# An antibody Fv against a MucR family regulator

The target was a MucR family transcriptional regulator from Rhodobacterales.

Target sequence: MSGTGAGDGSGRGLRPRPAVPVETSVTPDYIICLETGRKLVLLRRHLRERLNLTPEEYRRKWGLPPEYPMAAPNYARKRAQIYP

Starting Fv, with heavy (HC) and light (LC) chains each numbered sequentially: VH: QVQLVQSGGGVVQPGRSLKLSCLASGYSISRSIMNWVKQRPGRGLEWIGRIEAPAGIIHYNQDFKDRFTISRDKSKNTLYLQMNSLRPEDTAVYYCARSYQYTPADWGQGTLVTVSS VL: DIQMTQSPSTLSASVGDRVTITCKASENIENHLSWYQQKPGKAPKLLIYGASNLYTGVPSRFSGSGSGTDFTLTISSLQPDDFATYYCGQSYKPPVTFGQGTKVEVK

Co-folded model of the target and the binder:
């Protein structure tokens, strides 16, 4: 087992390496799945259908805070405007 | 090597404004979560807020949100803290820090701000 | 806001001692706990992230343990370079918050 360093991966413990750096995985229009590298508007659906993971399991595995989005921010904002 | 070089501090009168700078080298701030942290002399650490890349989402500690603004200039690879309506209790060292996995990890050298008449 | 409480506030120790510092969170933060070392006039230095993971360049005599609300930093054999103030911090939920610090000083 090996870890990754501070520059973009150094100083890591035994956590698996994500498909992209966690810090770059959320863009306004899509989220990149850390497991598969896929760009998605709806991460929750992908986790359920392809990976059999709950959002909580996914967040815990990758050290993500509970507010880490399960849908692209722009998509979530648009839905919230329609259904406040 | 990753480095954060800070500037923009100084002595100012109450009610004035200052803009602190944090220049990054060795990586792009547009791909990083960047934080500001305050430390009063001889005291602990107080988080001001962060800007999350690449979406640019900003989170503020509510204690600072009405007077302090976080911004960045990607072309200059520089993070900023705009501090308005400064008070004597704002006298502190201000650190910028790059997060690793949401944890503030790599810190700048700090910038002293002194607010006194 | 999540409050972080460290114990003890001050600790006197000798080179070679095993040093233990504790940190308690006011609510469950899973493993989103970090430890920092700070010397006078210097920026904080990250030692441990994710409760137990050693950050790059940190000597192996430092270790972290715990989850949920109770966390521990251990220095297995204190060295002269280890006299400093130590802070725990949580990044589970904004605002990021820190403990009040533990000063480790020469006995």
């Amino acid at each position: 087992m090996s870890g990754t360093g501070a520059g973009d991966g150094s100083g890591r413990g035994l956590r698996p390496r994500p498909a992209v750096p966690v810090e770059t995985s959320v863009t306004p229009d899509y989220i990149i799945c850390l497991e598969t590298g896929r760009k998605l508007v709806l991460l929750r659906r992908h986790l359920r259908e392809r990976l059999n993971l709950t959002p909580e399991e996914y967040r815990r595995k990758w050290g993500l805070p509970p507010e880490y989005p399960m849908a692209a921010p722009n998509y979530a904002r648009k839905r919230a405007q329609i259904y406040p | 090597q990753v480095q954060l070089v800070q500037s923009g501090g100084g002595v100012v009168q109450p009610g004035r404004s200052l803009k602190l700078s944090c220049l990054a080298s060795g990586y792009s701030i547009s791909r990083s979560i960047m934080n500001w942290v305050k430390q009063r002399p001889g005291r602990g650490l107080e988080w001001i807020g962060r800007i999350e890349a690449p979406a640019g989402i900003i989170h503020y500690n509510q204690d600072f949100k009405d007077r302090f603004t976080i911004s960045r200039d990607k072309s200059k690879n520089t993070l900023y803290l705009q501090m308005n309506s400064l008070r004597p209790e704002d006298t502190a060292v201000y650190y910028c820090a790059r997060s690793y996995q949401y944890t503030p990890a790599d810190w700048g050298q700090g910038t002293l701000v002194t607010v006194s008449s | 806001d999540i409050q972080m409480t460290q114990s003890p506030s001050t600790l006197s120790a000798s080179v070679g001692d095993r040093v233990t510092i504790t940190c308690k969170a006011s609510e469950n933060i899973e493993n989103h706990l970090s430890w920092y070392q700070q010397k006078p006039g210097k920026a904080p230095k990250l030692l441990i992230y994710g409760a137990s993971n050693l950050y790059t360049g940190v000597p192996s005599r430092f270790s972290g343990s715990g989850s949920g609300t109770d966390f521990t930093l251990t220095i297995s054999s204190l060295q002269p370079d280890d006299f400093a103030t130590y802070y725990c911090g949580q990044s589970y939920k904004p605002p990021v918050t820190f403990g009040q610090g533990t000063k480790v000083e020469v006995k």

Every structure and binding outcome described here comes from prediction, and none was measured.

## CDR-H3 and the light-chain loops

The first step, HC Y100→I, reduced predicted binding relative to the starting design. The replacement exchanged an aromatic ring in CDR-H3 for a branched aliphatic side chain. Neither version could be placed reliably on the target, so no particular contact could account for the difference.

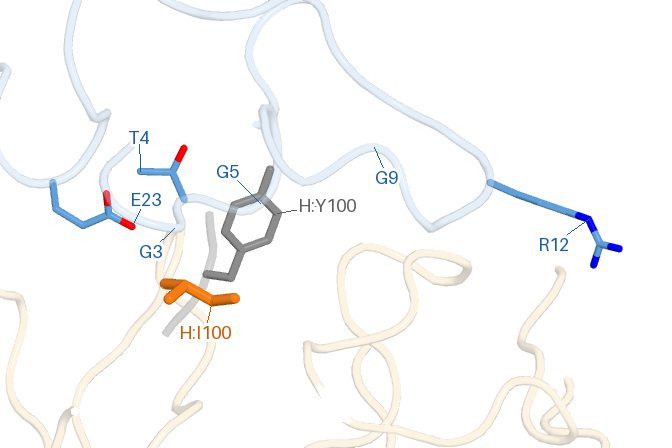
HC Y100→I near target R12 and E23, with the old side chain in gray, the new one in orange and target residues in blue. Here and below, any dashes link polar atoms that lie close in one sampled model; the text goes by what most predictions agree on, which may be fewer bonds.

HC Y100→S also underperformed the starting design in silico. Serine kept a hydroxyl but gave up the ring and most of the reach of tyrosine. The binding geometry remained uncertain.

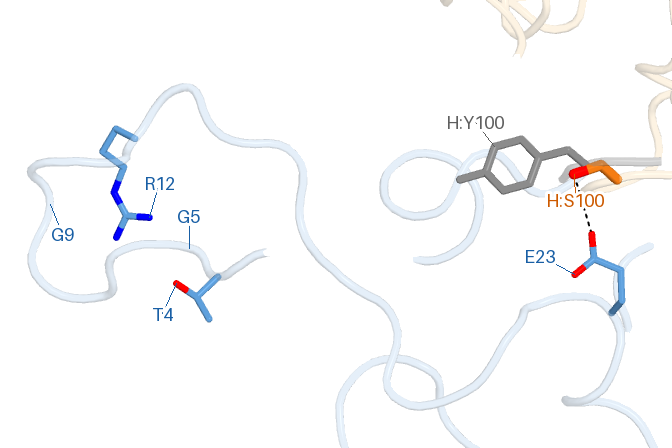
HC Y100→S with target G9, R12 and E23.

With HC Y100→E/LC K93→F, predicted binding was again weaker. This step put an acid in CDR-H3 and traded a positive charge in CDR-L3 for an aromatic ring, without yielding a dependable pose. Three chemically different substitutes for HC Y100 had now appeared in poorer designs, which suggested some value in tyrosine, although glutamate was not tested alone.

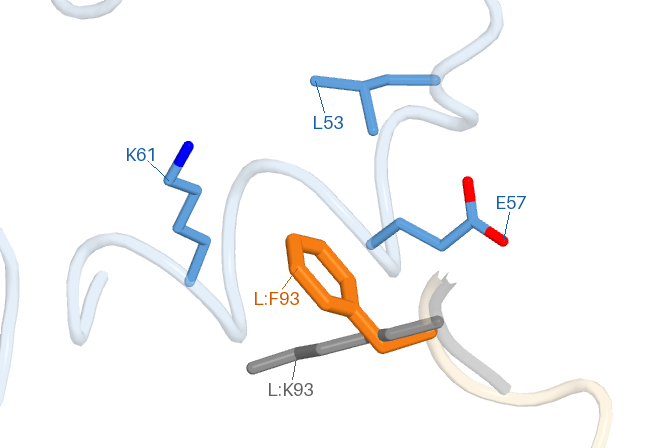
LC K93→F with target L53, E57 and K61, the old binder overlaid on the new pose.

LC N53→D/LC Y92→G reduced predicted binding as well. Aspartate added negative charge to CDR-L2, while glycine removed a large side chain from CDR-L3 and allowed the backbone more freedom. With the complex still ill defined, the loss could not be traced to either.

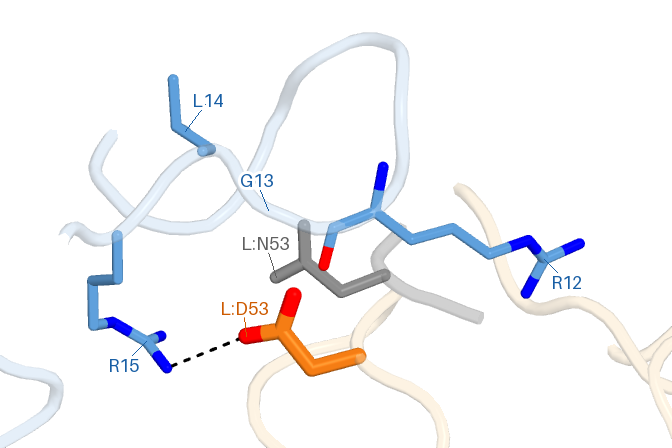
LC N53→D with target R12, G13, L14 and R15.

HC S99→R/LC N53→L underperformed in silico. It introduced a long, basic side chain in CDR-H3 and a hydrophobic one in CDR-L2, but there were still no trustworthy contacts to interpret. The starting sequence remained the best design so far.

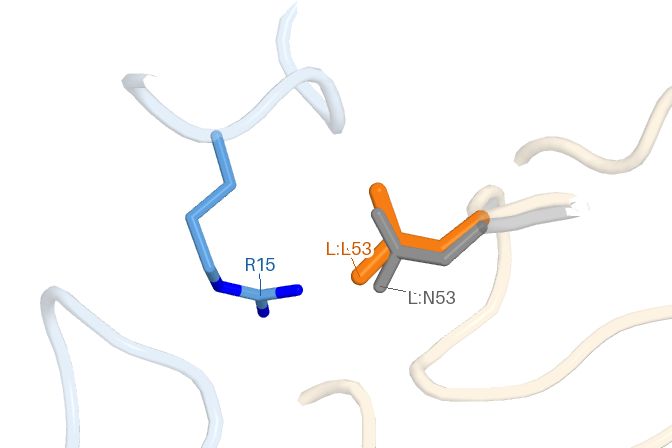
LC N53→L with target R15, the old binder overlaid on the new pose.

## CDR-H2 and the CDR3 loops

HC P54→L made predicted binding much stronger. A well-defined complex emerged, with the new CDR-H2 leucine resting against target T24 and T27, both loop residues. Threonine carries a methyl group beside its hydroxyl and can offer a small nonpolar surface to leucine. Removing proline also released a constraint on the backbone, so the gain may have come from packing, loop shape or both. This became the best design so far.

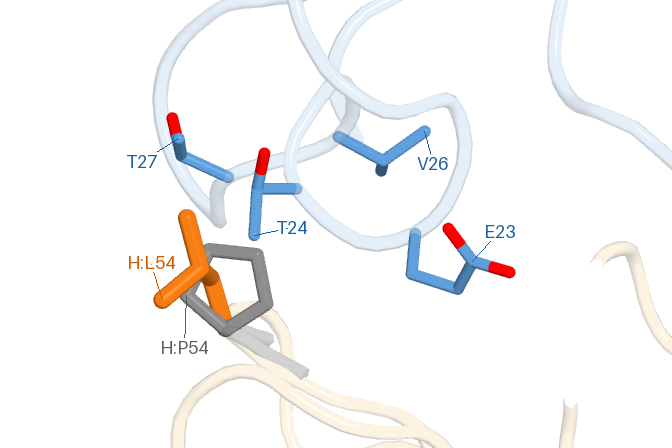
HC P54→L with target E23, T24, V26 and T27.

LC S52→D/LC P94→M left predicted binding essentially unchanged. In CDR-L2, where serine had made no persistent contact, aspartate grazed target R12 and G13. In CDR-L3, methionine lay more fully against target E67 than proline had. The added contact brought no evident net benefit, and neither replacement was kept.

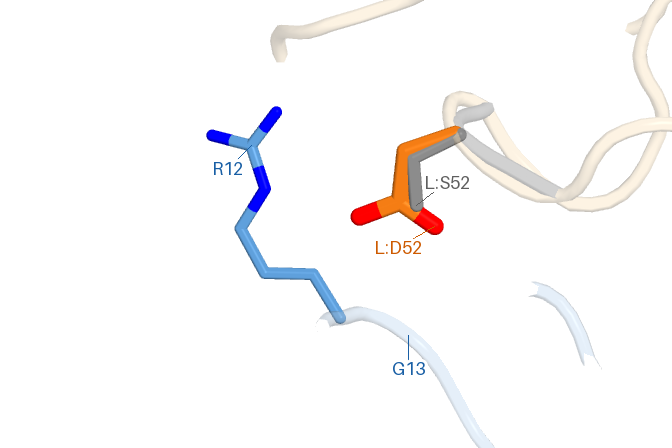
LC S52→D with target R12 and G13, the old binder overlaid on the new pose.

Predicted binding fell sharply with HC Y102→W/LC P94→I. In the best design so far, the CDR-H3 tyrosine had lain against target V22 and P65, and the light-chain proline had brushed target E67. After the replacements, the complex lost its defined arrangement. The larger indole may have crowded the site, or isoleucine may have altered CDR-L3, but the paired change could not distinguish these possibilities.

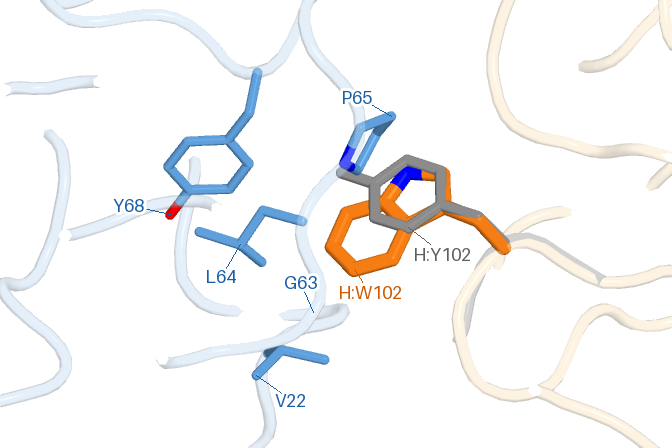
HC Y102→W with target V22, L64, P65 and Y68.

HC Y102→F performed about the same as the best design so far in silico. The pose shifted, and phenylalanine retained the contacts with target V22 and P65 while reaching L64 and Y68 too. An aromatic ring suited these largely nonpolar neighbors, and the hydroxyl appeared dispensable in this background. Tyrosine stayed in place.

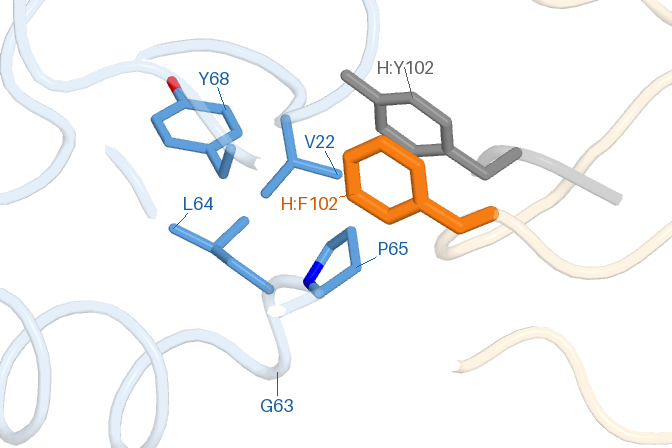
HC Y102→F with target V22, L64, P65 and Y68.

HC E52→D/HC Q101→R improved predicted binding. The CDR-H2 glutamate had made no lasting contact, whereas the shorter aspartate lightly touched target E23. In CDR-H3, arginine preserved the backbone hydrogen bond that glutamine had made to target E23, settled against V22 and added a hydrogen bond to the backbone of W62. Its length and hydrogen-bond donors were well suited to reaching a main-chain carbonyl.

The binder also moved, bringing HC A55 against target V26, HC Y102 against target E67 and LC H32 against target P65. Arginine offered a plausible explanation for the gain, but its effect was never isolated. Both replacements were carried forward.

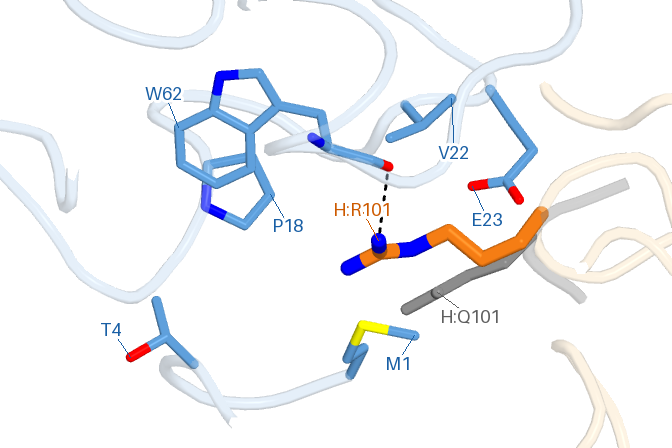
HC Q101→R with target P18, V22, E23 and W62.

## The margins of the interface

For HC A55→G/LC Y92→R, predicted binding was weaker. Glycine lacked the methyl group with which alanine had met target V26. Arginine still lay against target P66, though perhaps less favorably than tyrosine, since aromatic faces pair well with proline rings. The pose changed, and HC Y102 lost touch with target E67. Any of these differences might have contributed, and the pair was set aside.

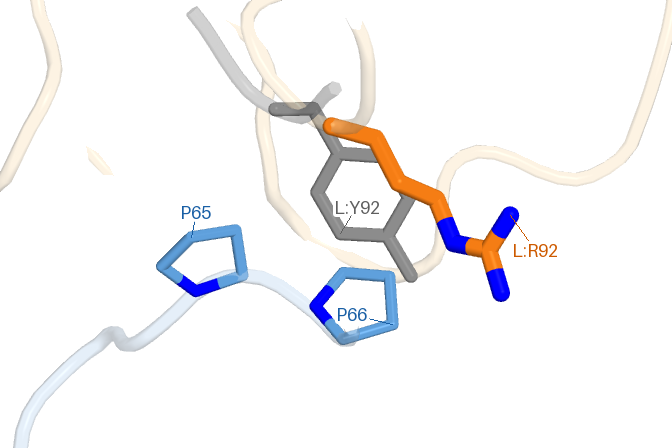
LC Y92→R with target P65 and P66.

HC I57→V/LC N31→S outperformed the best design so far in silico. Both replacements shortened a side chain, in CDR-H2 and CDR-L1 respectively, yet neither position engaged the target consistently before or after. The contacts did not explain the gain. The contact between HC A55 and target V26 even disappeared, suggesting that it was not essential. Both replacements were retained.

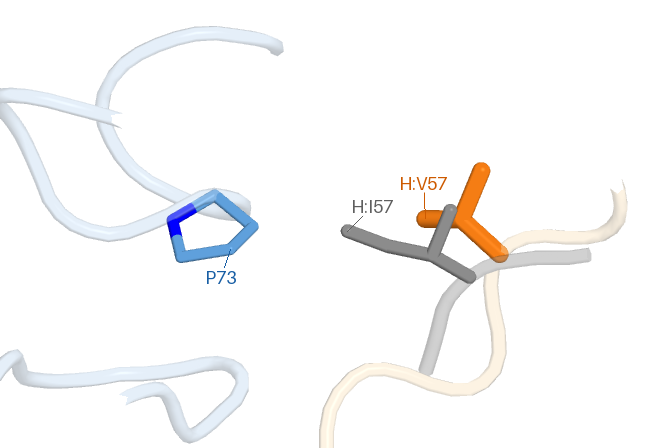
HC I57→V with target P73.

## The loops around target E23 and P65

HC R31→F/HC Y100→I greatly reduced predicted binding. The CDR-H1 arginine had rested against target T24, whereas phenylalanine only skimmed E23. Isoleucine at HC 100 kept the marginal contact that tyrosine had with target E23. Losing the T24 contact and a positive charge near an acidic residue may have been costly. However, HC Y100→I had already been unfavorable alone in the starting design, so it could have shared responsibility.

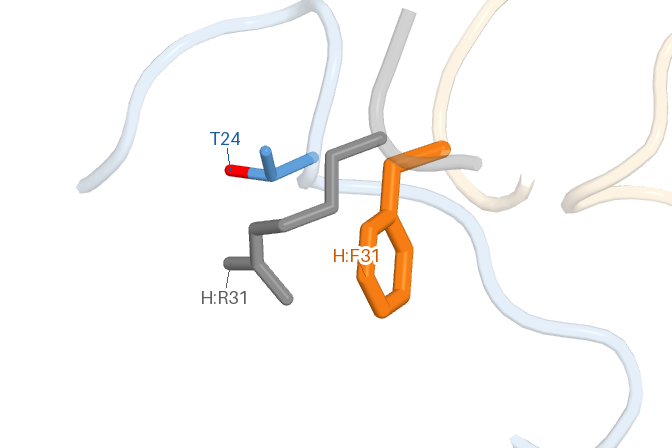
HC R31→F with target T24.

HC A53→K/LC Y92→L underperformed by a wide margin in silico. Alanine had sat just within reach of target E23, and tyrosine against target P66, but the variant no longer adopted a reliable pose. Although lysine might seem a natural partner for glutamate, it may have been too long for this CDR-H2 position. The simultaneous loss of the CDR-L3 aromatic ring left the cause open.

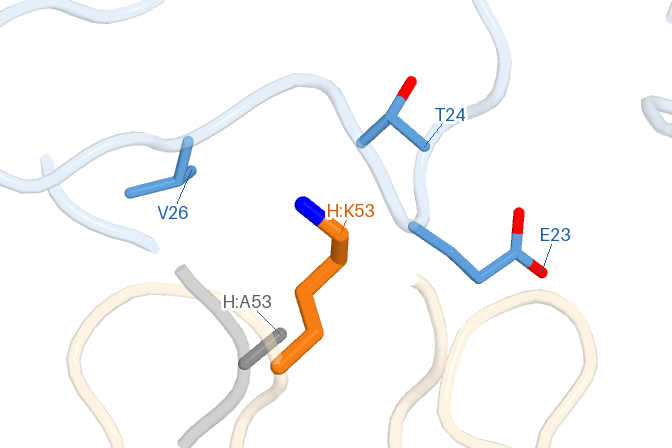
HC A53→K with target E23, T24 and V26.

Predicted binding improved with HC I33→M/HC A53→S/LC H32→F. At HC 33 in CDR-H1, methionine gave up isoleucine's slight contact with target E23. At HC 53, serine formed a hydrogen bond to the backbone of that same target residue, something the methyl group of alanine could not do. In CDR-L1, phenylalanine covered target G63, L64 and P65 as histidine had, but without histidine's hydrogen bond to the L64 backbone.

The pose adjusted, and HC R101 moved off target V22. The new hydrogen bond and a more hydrophobic ring on a nonpolar stretch may together have outweighed the losses, though no single replacement could be credited. All three entered the best design so far.

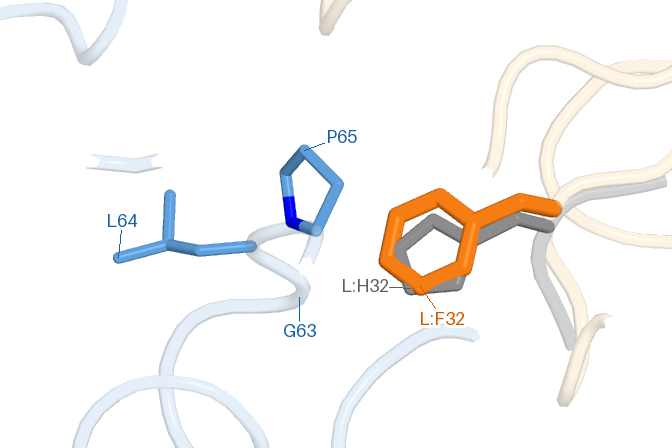
LC H32→F with target G63, L64 and P65.

HC Y102→F/LC F32→W gave far weaker predicted binding. Tyrosine had by now been lying against target P65, E67 and Y68; phenylalanine instead met V22, L64 and P65. Tryptophan occupied the same target stretch, G63 to P65, as its predecessor. In the altered pose, HC A55 reached target V26 and HC V57 reached target P73, but HC R101 lost its hydrogen bond to the target W62 backbone. Extra bulk at LC 32 may have displaced the central contacts, and the peripheral gains evidently did not compensate.

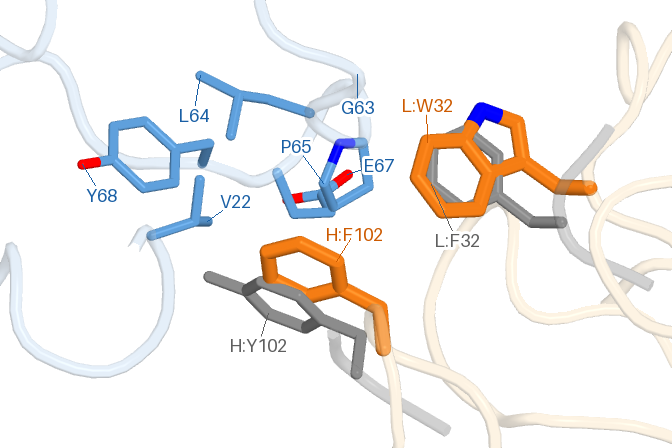
HC Y102→F/LC F32→W with target V22, G63, L64, P65, E67 and Y68.

With HC L54→E/HC Y102→F, predicted binding was also greatly reduced. Glutamate remained against target T24 and T27, but placed a charge where leucine had offered a nonpolar surface, close to the acidic target E23. The binder shifted, and phenylalanine contacted target V22, L64, P65 and Y68 while losing E67. Because HC Y102→F had been neutral alone, glutamate was a reasonable suspect. That earlier test, however, preceded the contact between tyrosine and target E67, and the hydroxyl may since have become more important.

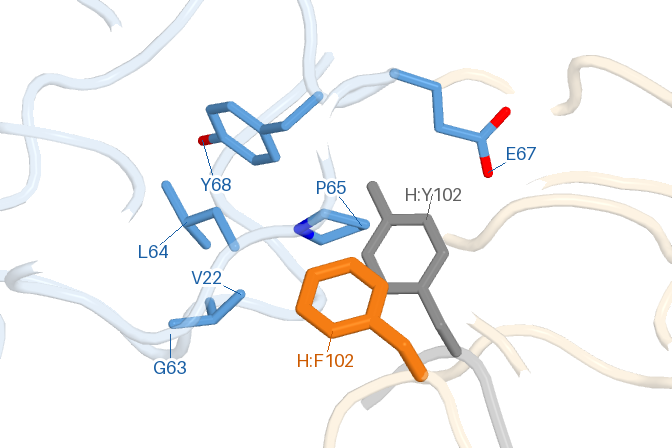
HC Y102→F with target V22, L64, P65, E67 and Y68.

HC S53→G/LC Y92→F/LC P94→L underperformed in silico. Glycine lost serine's hydrogen bond to the target E23 backbone, while the new CDR-L3 residues preserved the existing contacts, phenylalanine with target P66 and leucine with target E67. A change of pose also brought HC D52 close to target E67, pairing two negative charges. The missing hydrogen bond and this repulsion were both plausible causes. None of the replacements was kept.

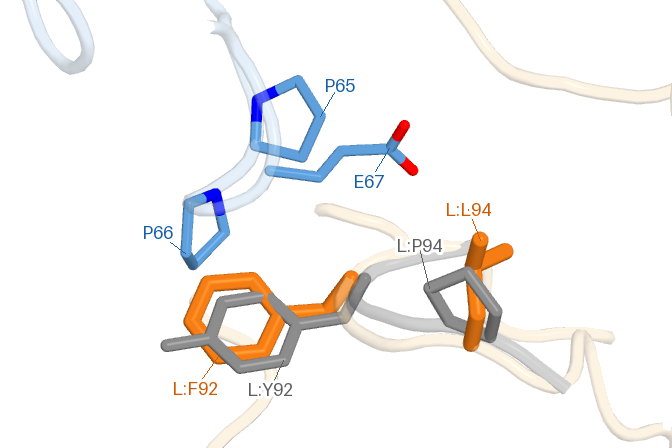
LC Y92→F/LC P94→L with target P65, P66 and E67.

## The assembled interface

The best design overall was the one produced by HC I33→M/HC A53→S/LC H32→F, which also inherited HC P54→L, HC E52→D/HC Q101→R and HC I57→V/LC N31→S. It had a confidently modelled interface and far stronger predicted binding than the starting design.

Final sequence: VH: QVQLVQSGGGVVQPGRSLKLSCLASGYSISRSMMNWVKQRPGRGLEWIGRIDSLAGVIHYNQDFKDRFTISRDKSKNTLYLQMNSLRPEDTAVYYCARSYRYTPADWGQGTLVTVSS VL: DIQMTQSPSTLSASVGDRVTITCKASENIESFLSWYQQKPGKAPKLLIYGASNLYTGVPSRFSGSGSGTDFTLTISSLQPDDFATYYCGQSYKPPVTFGQGTKVEVK

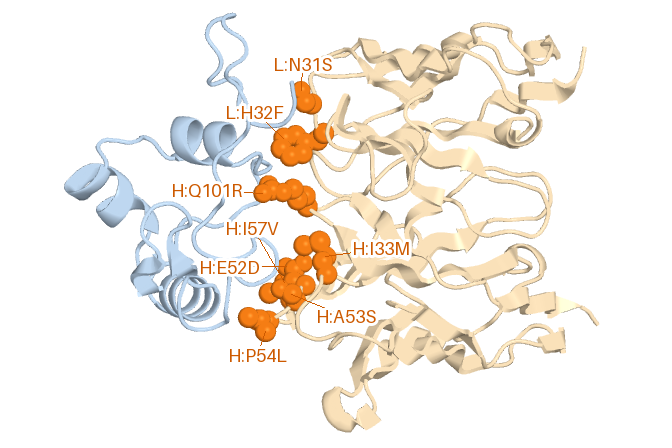
The final complex, with the target in pale blue, the binder in pale orange and side chains that differ from the start as orange spheres.

The predictions favored a binder that bridged two target segments, E23 to T27 and W62 to Y68. On the first, they favored a hydrophobic leucine at HC 54 against target T24 and T27, the clearest single gain. Arginine at HC 31 also rested on target T24, and a small hydrogen-bond donor at HC 53 met the target E23 backbone. The long arginine at HC 101 linked the segments through hydrogen bonds to target E23 and W62, despite lying near the similarly charged target R15.

On the second segment, the favored design used single aromatic rings: LC F32 over target G63 to P65, HC Y102 against target P65, E67 and Y68, and LC Y92 against target P66. Target E67 also formed a salt bridge with HC R50, a position never varied, and lay against LC P94.

The predictions argued against proline at HC 54 and against replacing HC Y100. With less certainty, since these changes came in combinations, they disfavored tryptophan at HC 102 or LC 32, lysine or glycine at HC 53, glutamate at HC 54, phenylalanine at HC 31, and poses that pushed an acid toward target E67. Overall, they favored moderately sized nonpolar side chains on the target's loops, supported by hydrogen bonds to its backbone.